Engineer: The site is mostly loops, mixing aromatic side chains with hydroxyls, charges and backbone groups. How does a nanobody cover the greasy parts while satisfying the polar ones? The target is a bacterial dienelactone hydrolase domain-containing protein.

Target sequence: MTSGCIQFSGEGDTRMAVVGYCFGGLCALDLARAAPPNLKAAVSFHGGLTAPERSNRPQITAKILLLHGWEDPIVPPAEVLAITKELTVAGADWQLHAYGHARHAFTFESANFPERGIVYDSRADERSWAAMRNHLKATLDQ

Starting nanobody, numbered sequentially rather than by an antibody scheme: QVQLVETGGGLVQPGGSLRLSCTASGFTVGINIITWYRQAPGKQRELVAVIFAEFDLINYTDSVRGRFTISRDNTKNMVYLQMNSLKPEDTAVYYCNVERNNSWGQGTQVTVSS

Here is the predicted structure of the unmutated complex.
């Protein structure tokens, strides 16, 4: 299991990916924003999108995959639009997958807080996991 | 490396209380979802209590609501299950786990017997 952890290829430490969920998704995105030289991919599941305050904004070299529940009340459409503009300006290779009807924490089977919009969605869980696997495979040469 | 270690189980009479502890390492309790599960002999593992620590959201399975309380101590990186008014049907091995972790600890045995 990973929550914001870094994955390594079998070719040494030169090709890394990070995958994060919820707060860990924001952490994965923030690592990508820092543009470390060996980071090849960053994947964020239903994560926060807001940038930390920074004086520098390096070109983002990691390939970014954002996996977002469209009905997520914690990350509203305006923030989603804002991240797509940010990543474009940063020169990032980015993709956004929006899952209709899915809310926050849609990959967490124990999430059952519907009045707060934090609910497991098995279809979005399965689809987003497959997207993540394909992204990592394409990026890390596995 | 993610690890969760369950402690605090034991033998208790009906109506008694126990406090289970879940010691976490390799991840931060305060920003994750931690769930207590239990498994009685010959039964499937079932969800007992959930804490989504980032948002302070808590839920319980119906059979324990009002009797069990899940809580956390972020400074010790621990999660607890306070179990009151214990019944024989609460007898099980109790496990804690974090979402997206496929490894299980040894659990802690709770036995409620007259």
């Amino acid at each position: 299991m990973t929550s914001g952890c870094i994955q390594f290829s079998g070719e040494g430490d030169t090709r890394m990916a990070v995958v994060g969920y919820c707060f860990g998704g924001l952490c994965a995105l923030d690592l990508a924003r820092a543009a470390p030289p060996n980071l090849k991919a960053a994947v964020s599941f239903h994560g926060g999108l807001t940038a930390p305050e920074r004086s520098n904004r390096p070109q983002i070299t990691a390939k970014i995959l954002l996996l977002h529940g469209w009905e997520d009340p914690i990350v509203p459409p305006a923030e989603v639009l804002a991240i797509t503009k940010e990543l474009t300006v940063a020169g990032a290779d980015w993709q956004l997958h929006a899952y209709g009807h899915a809310r926050h924490a849609f990959t967490f089977e124990s999430a059952n807080f519907p009045e707060r919009g934090i609910v497991y969605d098995s279809r979005a869980d399965e689809r987003s996991w497959a997207a993540m696997r394909n992204h990592l495979k394409a990026t890390l040469d596995q | 490396q993610v690890q969760l270690v369950e402690t605090g189980g034991g033998l208790v009479q009906p109506g008694g209380s126990l406090r289970l502890s879940c010691t976490a390492s390799g991840f931060t309790v305060g920003i994750n979802i931690i769930t207590w599960y239990r498994q009685a002999p010959g039964k499937q593992r079932e969800l007992v209590a959930v804490i989504f620590a980032e948002f302070d959201l808590i839920n319980y399975t119906d059979s324990v609501r009002g009797r069990f309380t899940i809580s956390r101590d972020n400074t010790k990186n621990m999660v607890y299950l306070q179990m009151n008014s214990l019944k024989p049907e609460d007898t099980a091995v109790y496990y804690c786990n974090v979402e997206r972790n496929n490894s299980w600890g040894q659990g802690t045995q709770v036995t409620v017997s007259s």

Analyst: Initially, the nanobody's CDR2 meets a largely hydrophobic patch including target Ile74, Phe113 and Ile118, while CDR3 engages target Tyr21 and the loop from Thr107 to Ser110. All structures and binding outcomes here are computed estimates, with no measurement behind them.

Engineer: What does Ile58Thr do in the nanobody's CDR2?

Analyst: It is predicted to be beneficial, and this candidate becomes the template. Both side chains only graze target Phe113, so direct contact doesn't explain the gain. Elsewhere, binder Ile31 reaches target Cys5, and binder Phe52 reaches Ser110 and Ala111. Binder Thr35 and Leu47 lose Ser110, and binder Asn59 loses its hydrogen bond to the target's Asn112 backbone. The effect may be indirect.

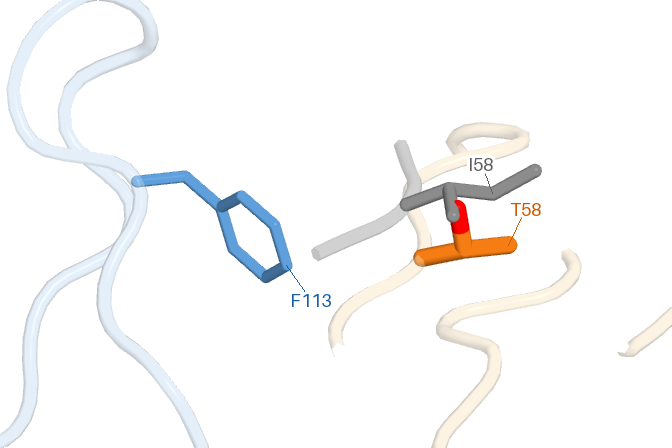
Ile58Thr beside target Phe113, with the old side chain gray, the new one orange and target residues blue. In every panel, a dashed line is a polar contact in that particular model; the text goes by what most predictions agree on, which may be fewer bonds.

Engineer: And Phe52Trp, in the same loop?

Analyst: The prediction is strongly deleterious. In the template, Phe52 nestles among target Ser110, Ala111, Phe113 and Ile118. With tryptophan, no reliable binding arrangement emerges. The larger indole plausibly doesn't fit, so phenylalanine stays.

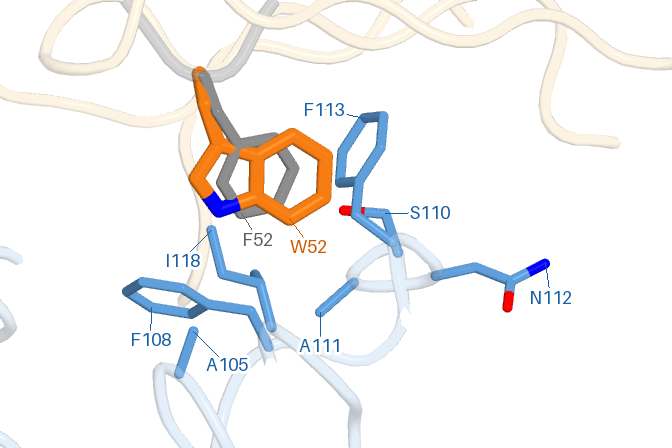
Phe52Trp with target residues including Ser110, Ala111, Phe113 and Ile118.

Engineer: How does Ile33Met fare in CDR1?

Analyst: This substitution is predicted to be beneficial and joins Thr58 in the template. Isoleucine touches target Phe108, whereas methionine also reaches Ser110 and Ala111. Its longer, unbranched chain probably follows the loop's surface better. Binder Thr35 and Tyr37 now hydrogen-bond to Ser110, and binder Leu47 returns to it, although binder Phe52 gives up Ser110, Ala111 and Phe113.

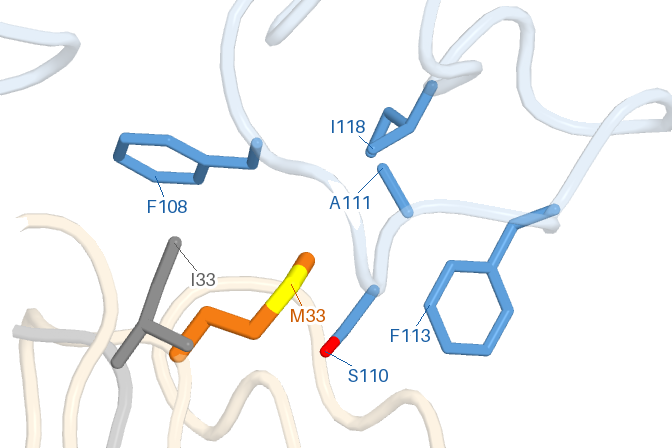
Ile33Met with target Phe108, Ser110, Ala111, Phe113 and Ile118.

Engineer: What about Arg100Gln in CDR3?

Analyst: It is predicted to be deleterious, so arginine remains. Arginine lies against target Tyr21, Phe108 and Trp129. Glutamine keeps Tyr21 and hydrogen-bonds to the Thr107 backbone, but loses the other aromatics. The nanobody shifts, gaining contacts through its Asn32 and Phe52 while shedding some through Leu47 and Val50. A long, cationic side chain probably suits these rings better than a shorter, neutral one.

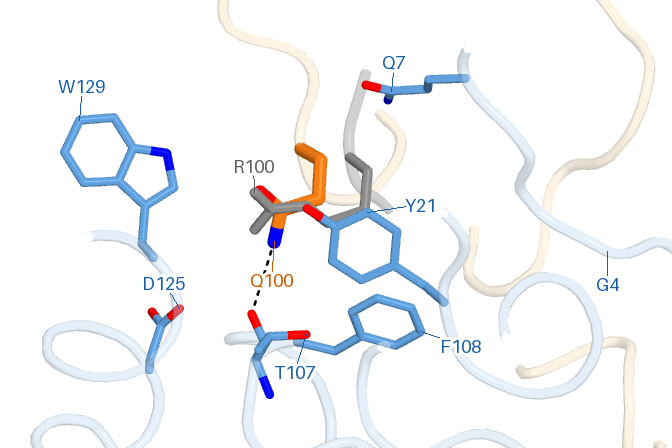
Arg100Gln with target residues including Tyr21, Thr107, Phe108 and Trp129.

Engineer: Suppose the candidate carries Val50Trp in CDR2.

Analyst: A strongly deleterious effect is predicted, and the template is unchanged. Valine sits against target Ser110 and Phe113, while the tryptophan candidate cannot be placed with confidence. The space beside that loop seems shaped for a compact side chain.

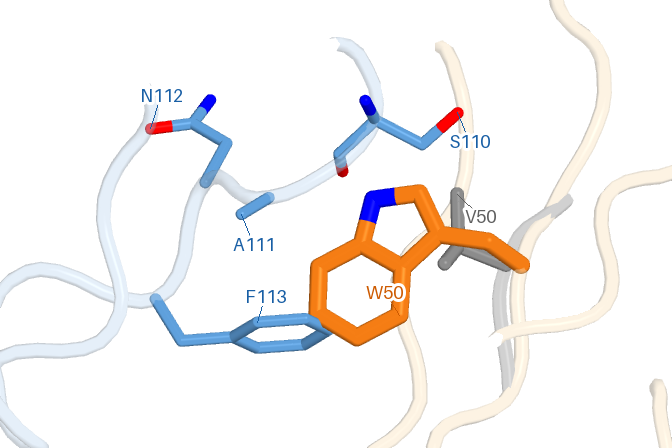
Val50Trp laid onto the template's pose, with target Ser110, Ala111, Asn112 and Phe113.

Engineer: What happens with Asn32Trp in CDR1?

Analyst: That is predicted to be deleterious, so asparagine stays. It touches only target Cys5, whereas tryptophan spreads over Gly4, Cys5, Tyr21 and Phe108. Binder Phe27 also gains Gly4, but binder Val50 loses Phe113. The contacts don't clearly account for the result, and covering more surface is no guarantee of improvement.

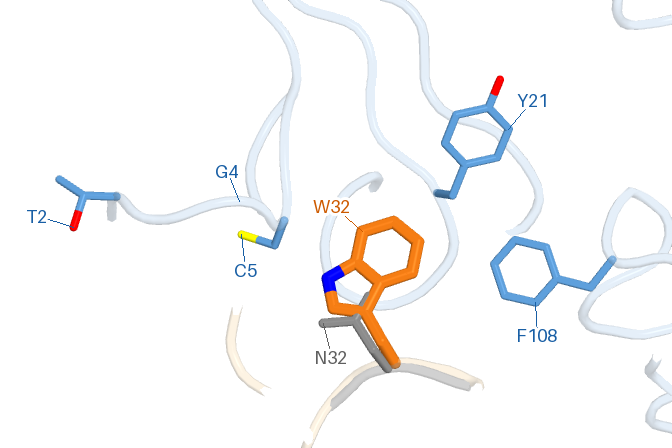
Asn32Trp with target Thr2, Gly4, Cys5, Tyr21 and Phe108.

Engineer: And its neighbor, with Ile31Thr?

Analyst: Predicted to be beneficial, it enters the template alongside Met33 and Thr58. Both side chains touch target Phe23, so the visible differences lie elsewhere. Binder Phe52 gains target Cys22, the binder's Phe55 backbone hydrogen-bonds to Arg116, and binder Arg100 pairs backbone to backbone with Met1. A hydrogen bond from binder Asn59 to the Asn112 backbone is lost. A more polar residue here may let the loops settle differently.

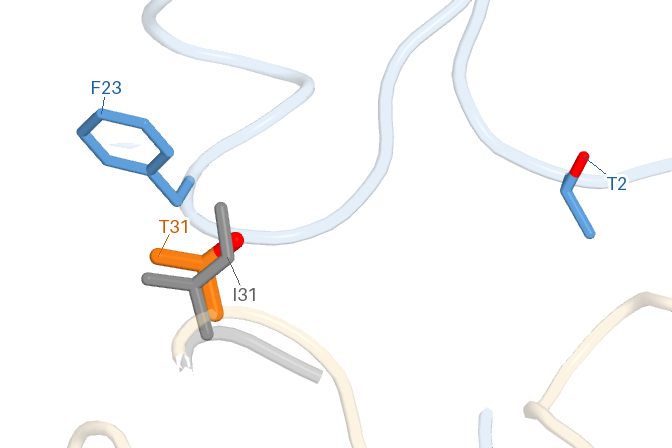
Ile31Thr with target Thr2 and Phe23.

Engineer: What if that position then takes Thr31His?

Analyst: The predicted effect is neutral, and threonine is retained. Histidine meets target Phe23 just as threonine does. Since these differently shaped polar residues fare alike, and threonine outdoes isoleucine, polarity may matter more here than size.

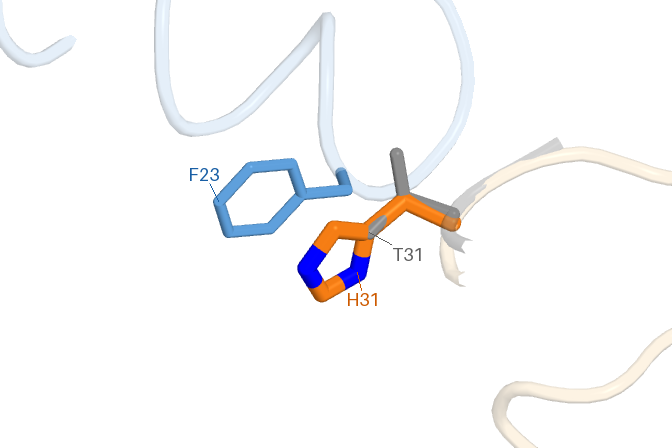
Thr31His beside target Phe23.

Engineer: How about Leu57Thr in CDR2?

Analyst: It is predicted to be strongly deleterious and is not adopted. Leucine rests against target Phe113 and Arg116, where it can cover an aromatic ring and the hydrocarbon part of an arginine. Threonine yields no dependable model of the complex. It is probably too short and polar for that job.

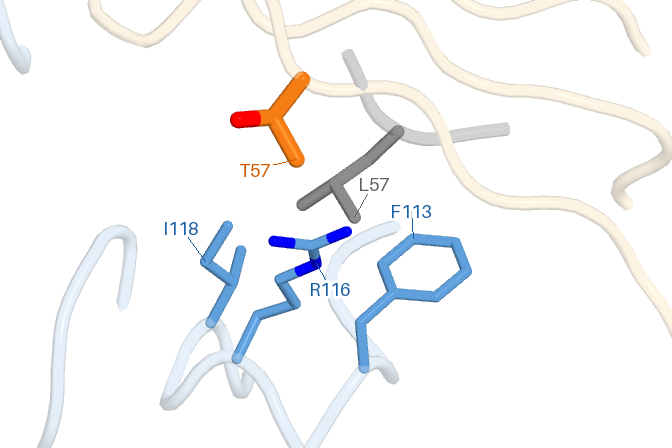
Leu57Thr with target Phe113, Arg116 and Ile118.

Engineer: What is the outcome for Phe55Trp, also in CDR2?

Analyst: Strongly deleterious, by prediction, so the template keeps Phe55. Its ring contacts target Ile74, His104 and Ile118, and its backbone hydrogen-bonds to Arg116. Tryptophan leaves the nanobody's placement uncertain. Although also aromatic, it may be too broad for the space among those residues.

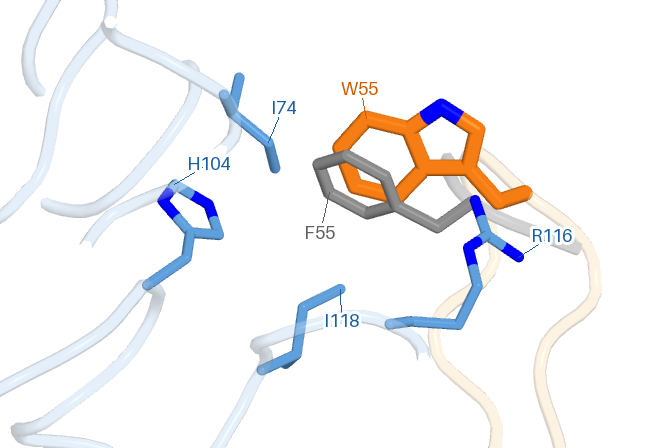
Phe55Trp laid onto the template's pose, with target Ile74, His104, Arg116 and Ile118.

Engineer: Where does Glu99Thr in CDR3 lead?

Analyst: To a strongly deleterious prediction, and glutamate stays. It lies against target Phe108 and Ser110, hydrogen-bonding to the backbone of Glu109 and Ser110 and to the Ser110 side chain. The threonine candidate docks differently, with the new residue touching only target Tyr21. A carboxylate can accept hydrogen bonds from several donors at once, and short, neutral threonine presumably cannot anchor the loop that way.

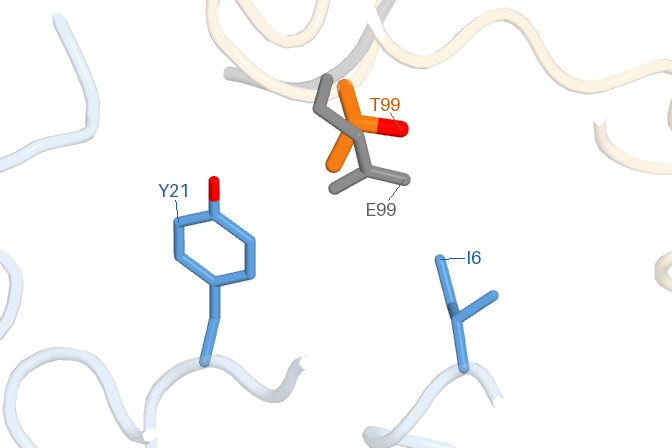
Glu99Thr with target Ile6 and Tyr21, the old binder laid onto the new pose.

Engineer: What does Val50Leu do?

Analyst: This candidate is predicted to be strongly deleterious, leaving valine in place. The nanobody shifts, and leucine meets target Ile6 and Phe8 instead of Ser110 and Phe113. Binder Thr35, Tyr37 and Leu47 all lose Ser110. Together with the tryptophan result, this suggests little room for anything larger than valine.

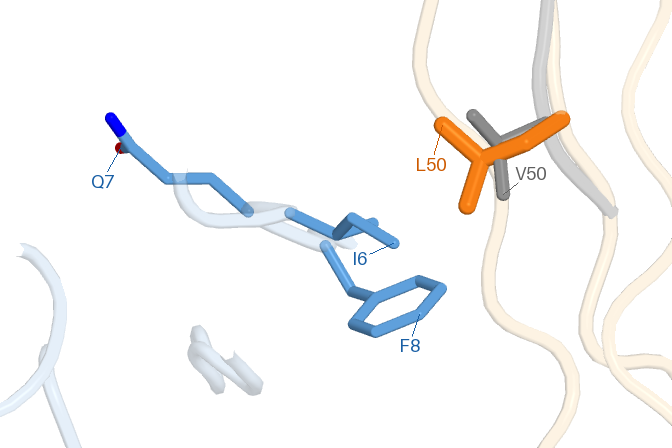
Val50Leu with target Ile6, Gln7 and Phe8, the old binder laid onto the new pose.

Engineer: And Phe55Met?

Analyst: A deleterious effect is predicted, though milder than with tryptophan, and the template stands. Methionine keeps target Ile74 and Ile118 but loses His104 and the backbone hydrogen bond to Arg116. Binder Phe52 also loses Cys22, while binder Asn59 regains its bond to the Asn112 backbone. Both substitutions at this position point to a preference for a flat ring of phenylalanine's size.

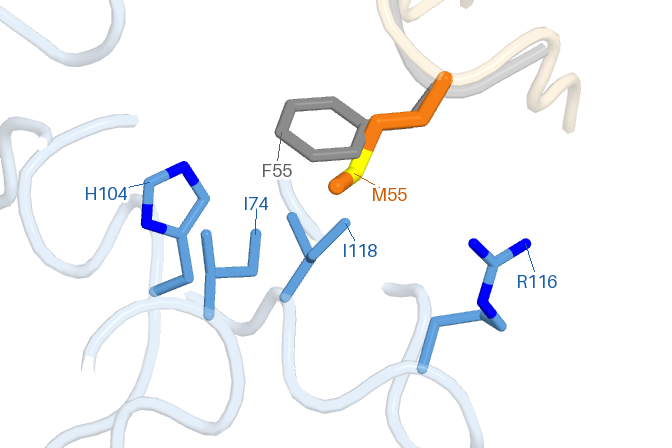
Phe55Met with target Ile74, His104, Arg116 and Ile118.

Engineer: How does Arg100Val compare with the template?

Analyst: It is predicted to be strongly deleterious and is set aside. In this template, arginine forms a salt bridge with target Asp125, touches Thr2, Tyr21, Thr107 and Phe108, and hydrogen-bonds to the backbones of Met1, Thr2 and Thr107. Valine touches Cys5, Tyr21 and Phe108 but makes none of those polar interactions. Binder Val2 and Asn101 also lose Thr2, and binder Phe52 loses Cys22. As with glutamine, the likely deficit is reach and charge.

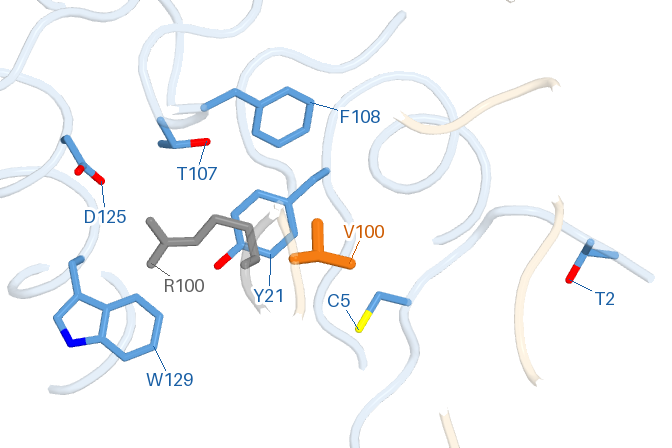
Arg100Val with target residues including Thr2, Tyr21, Thr107, Phe108 and Asp125.

Engineer: What about Phe52Tyr?

Analyst: The added hydroxyl is predicted to be deleterious, so it isn't kept. Phenylalanine now contacts target Cys22 and Ile118, while tyrosine retains only Ile118. Binder Val2 loses target Thr2, and binder Arg100 loses its backbone pairing with Met1 and Thr2. Like tryptophan, tyrosine adds bulk and a polar group, which this spot seems to accommodate poorly.

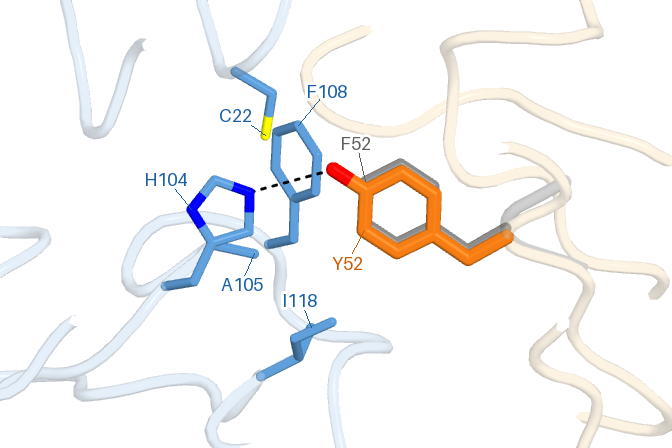
Phe52Tyr with target Cys22, His104, Ala105, Phe108 and Ile118.

Engineer: Which design comes out best overall?

Analyst: The one carrying Ile31Thr/Ile33Met/Ile58Thr. It is predicted to bind far better than the starting nanobody, and its interface is modelled with confidence.

Final sequence: QVQLVETGGGLVQPGGSLRLSCTASGFTVGTNMITWYRQAPGKQRELVAVIFAEFDLTNYTDSVRGRFTISRDNTKNMVYLQMNSLKPEDTAVYYCNVERNNSWGQGTQVTVSS

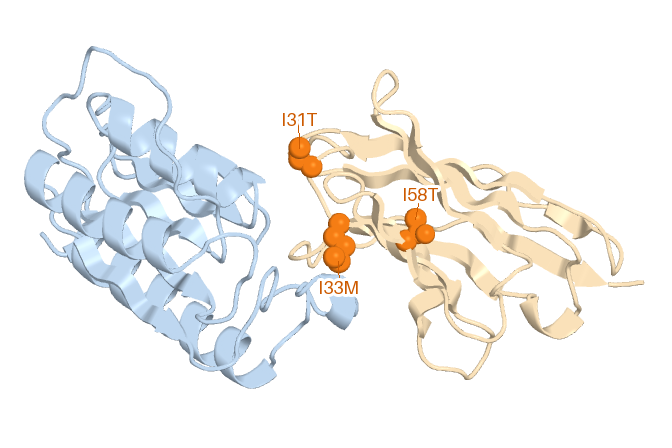
The final complex, with the target pale blue, the binder pale orange and the side chains that differ from the start as orange spheres.

Engineer: So what does this target want from a binder?

Analyst: The predictions favor long, charged side chains in CDR3: Glu99 to hold the target's loop at Glu109 and Ser110, and Arg100 to lie against Tyr21 and Phe108 while reaching Asp125. In CDR2 they favor closely fitted hydrophobic residues: compact Val50 and longer Leu57 against target Phe113, with Phe52 and Phe55 around Ile118. Flexible Met33 suits target Phe108, Ser110 and Ala111, supported by hydrogen bonds from binder Thr35 and Tyr37 to Ser110. Binder position 31 does well with threonine or histidine, and position 58 with threonine, though contacts explain those preferences poorly.

The predictions argue against tryptophan at binder positions 32, 50, 52 and 55, enlarging Val50 or Phe52 even modestly, removing the ring of Phe55, and placing shorter, neutral side chains at 57, 99 or 100.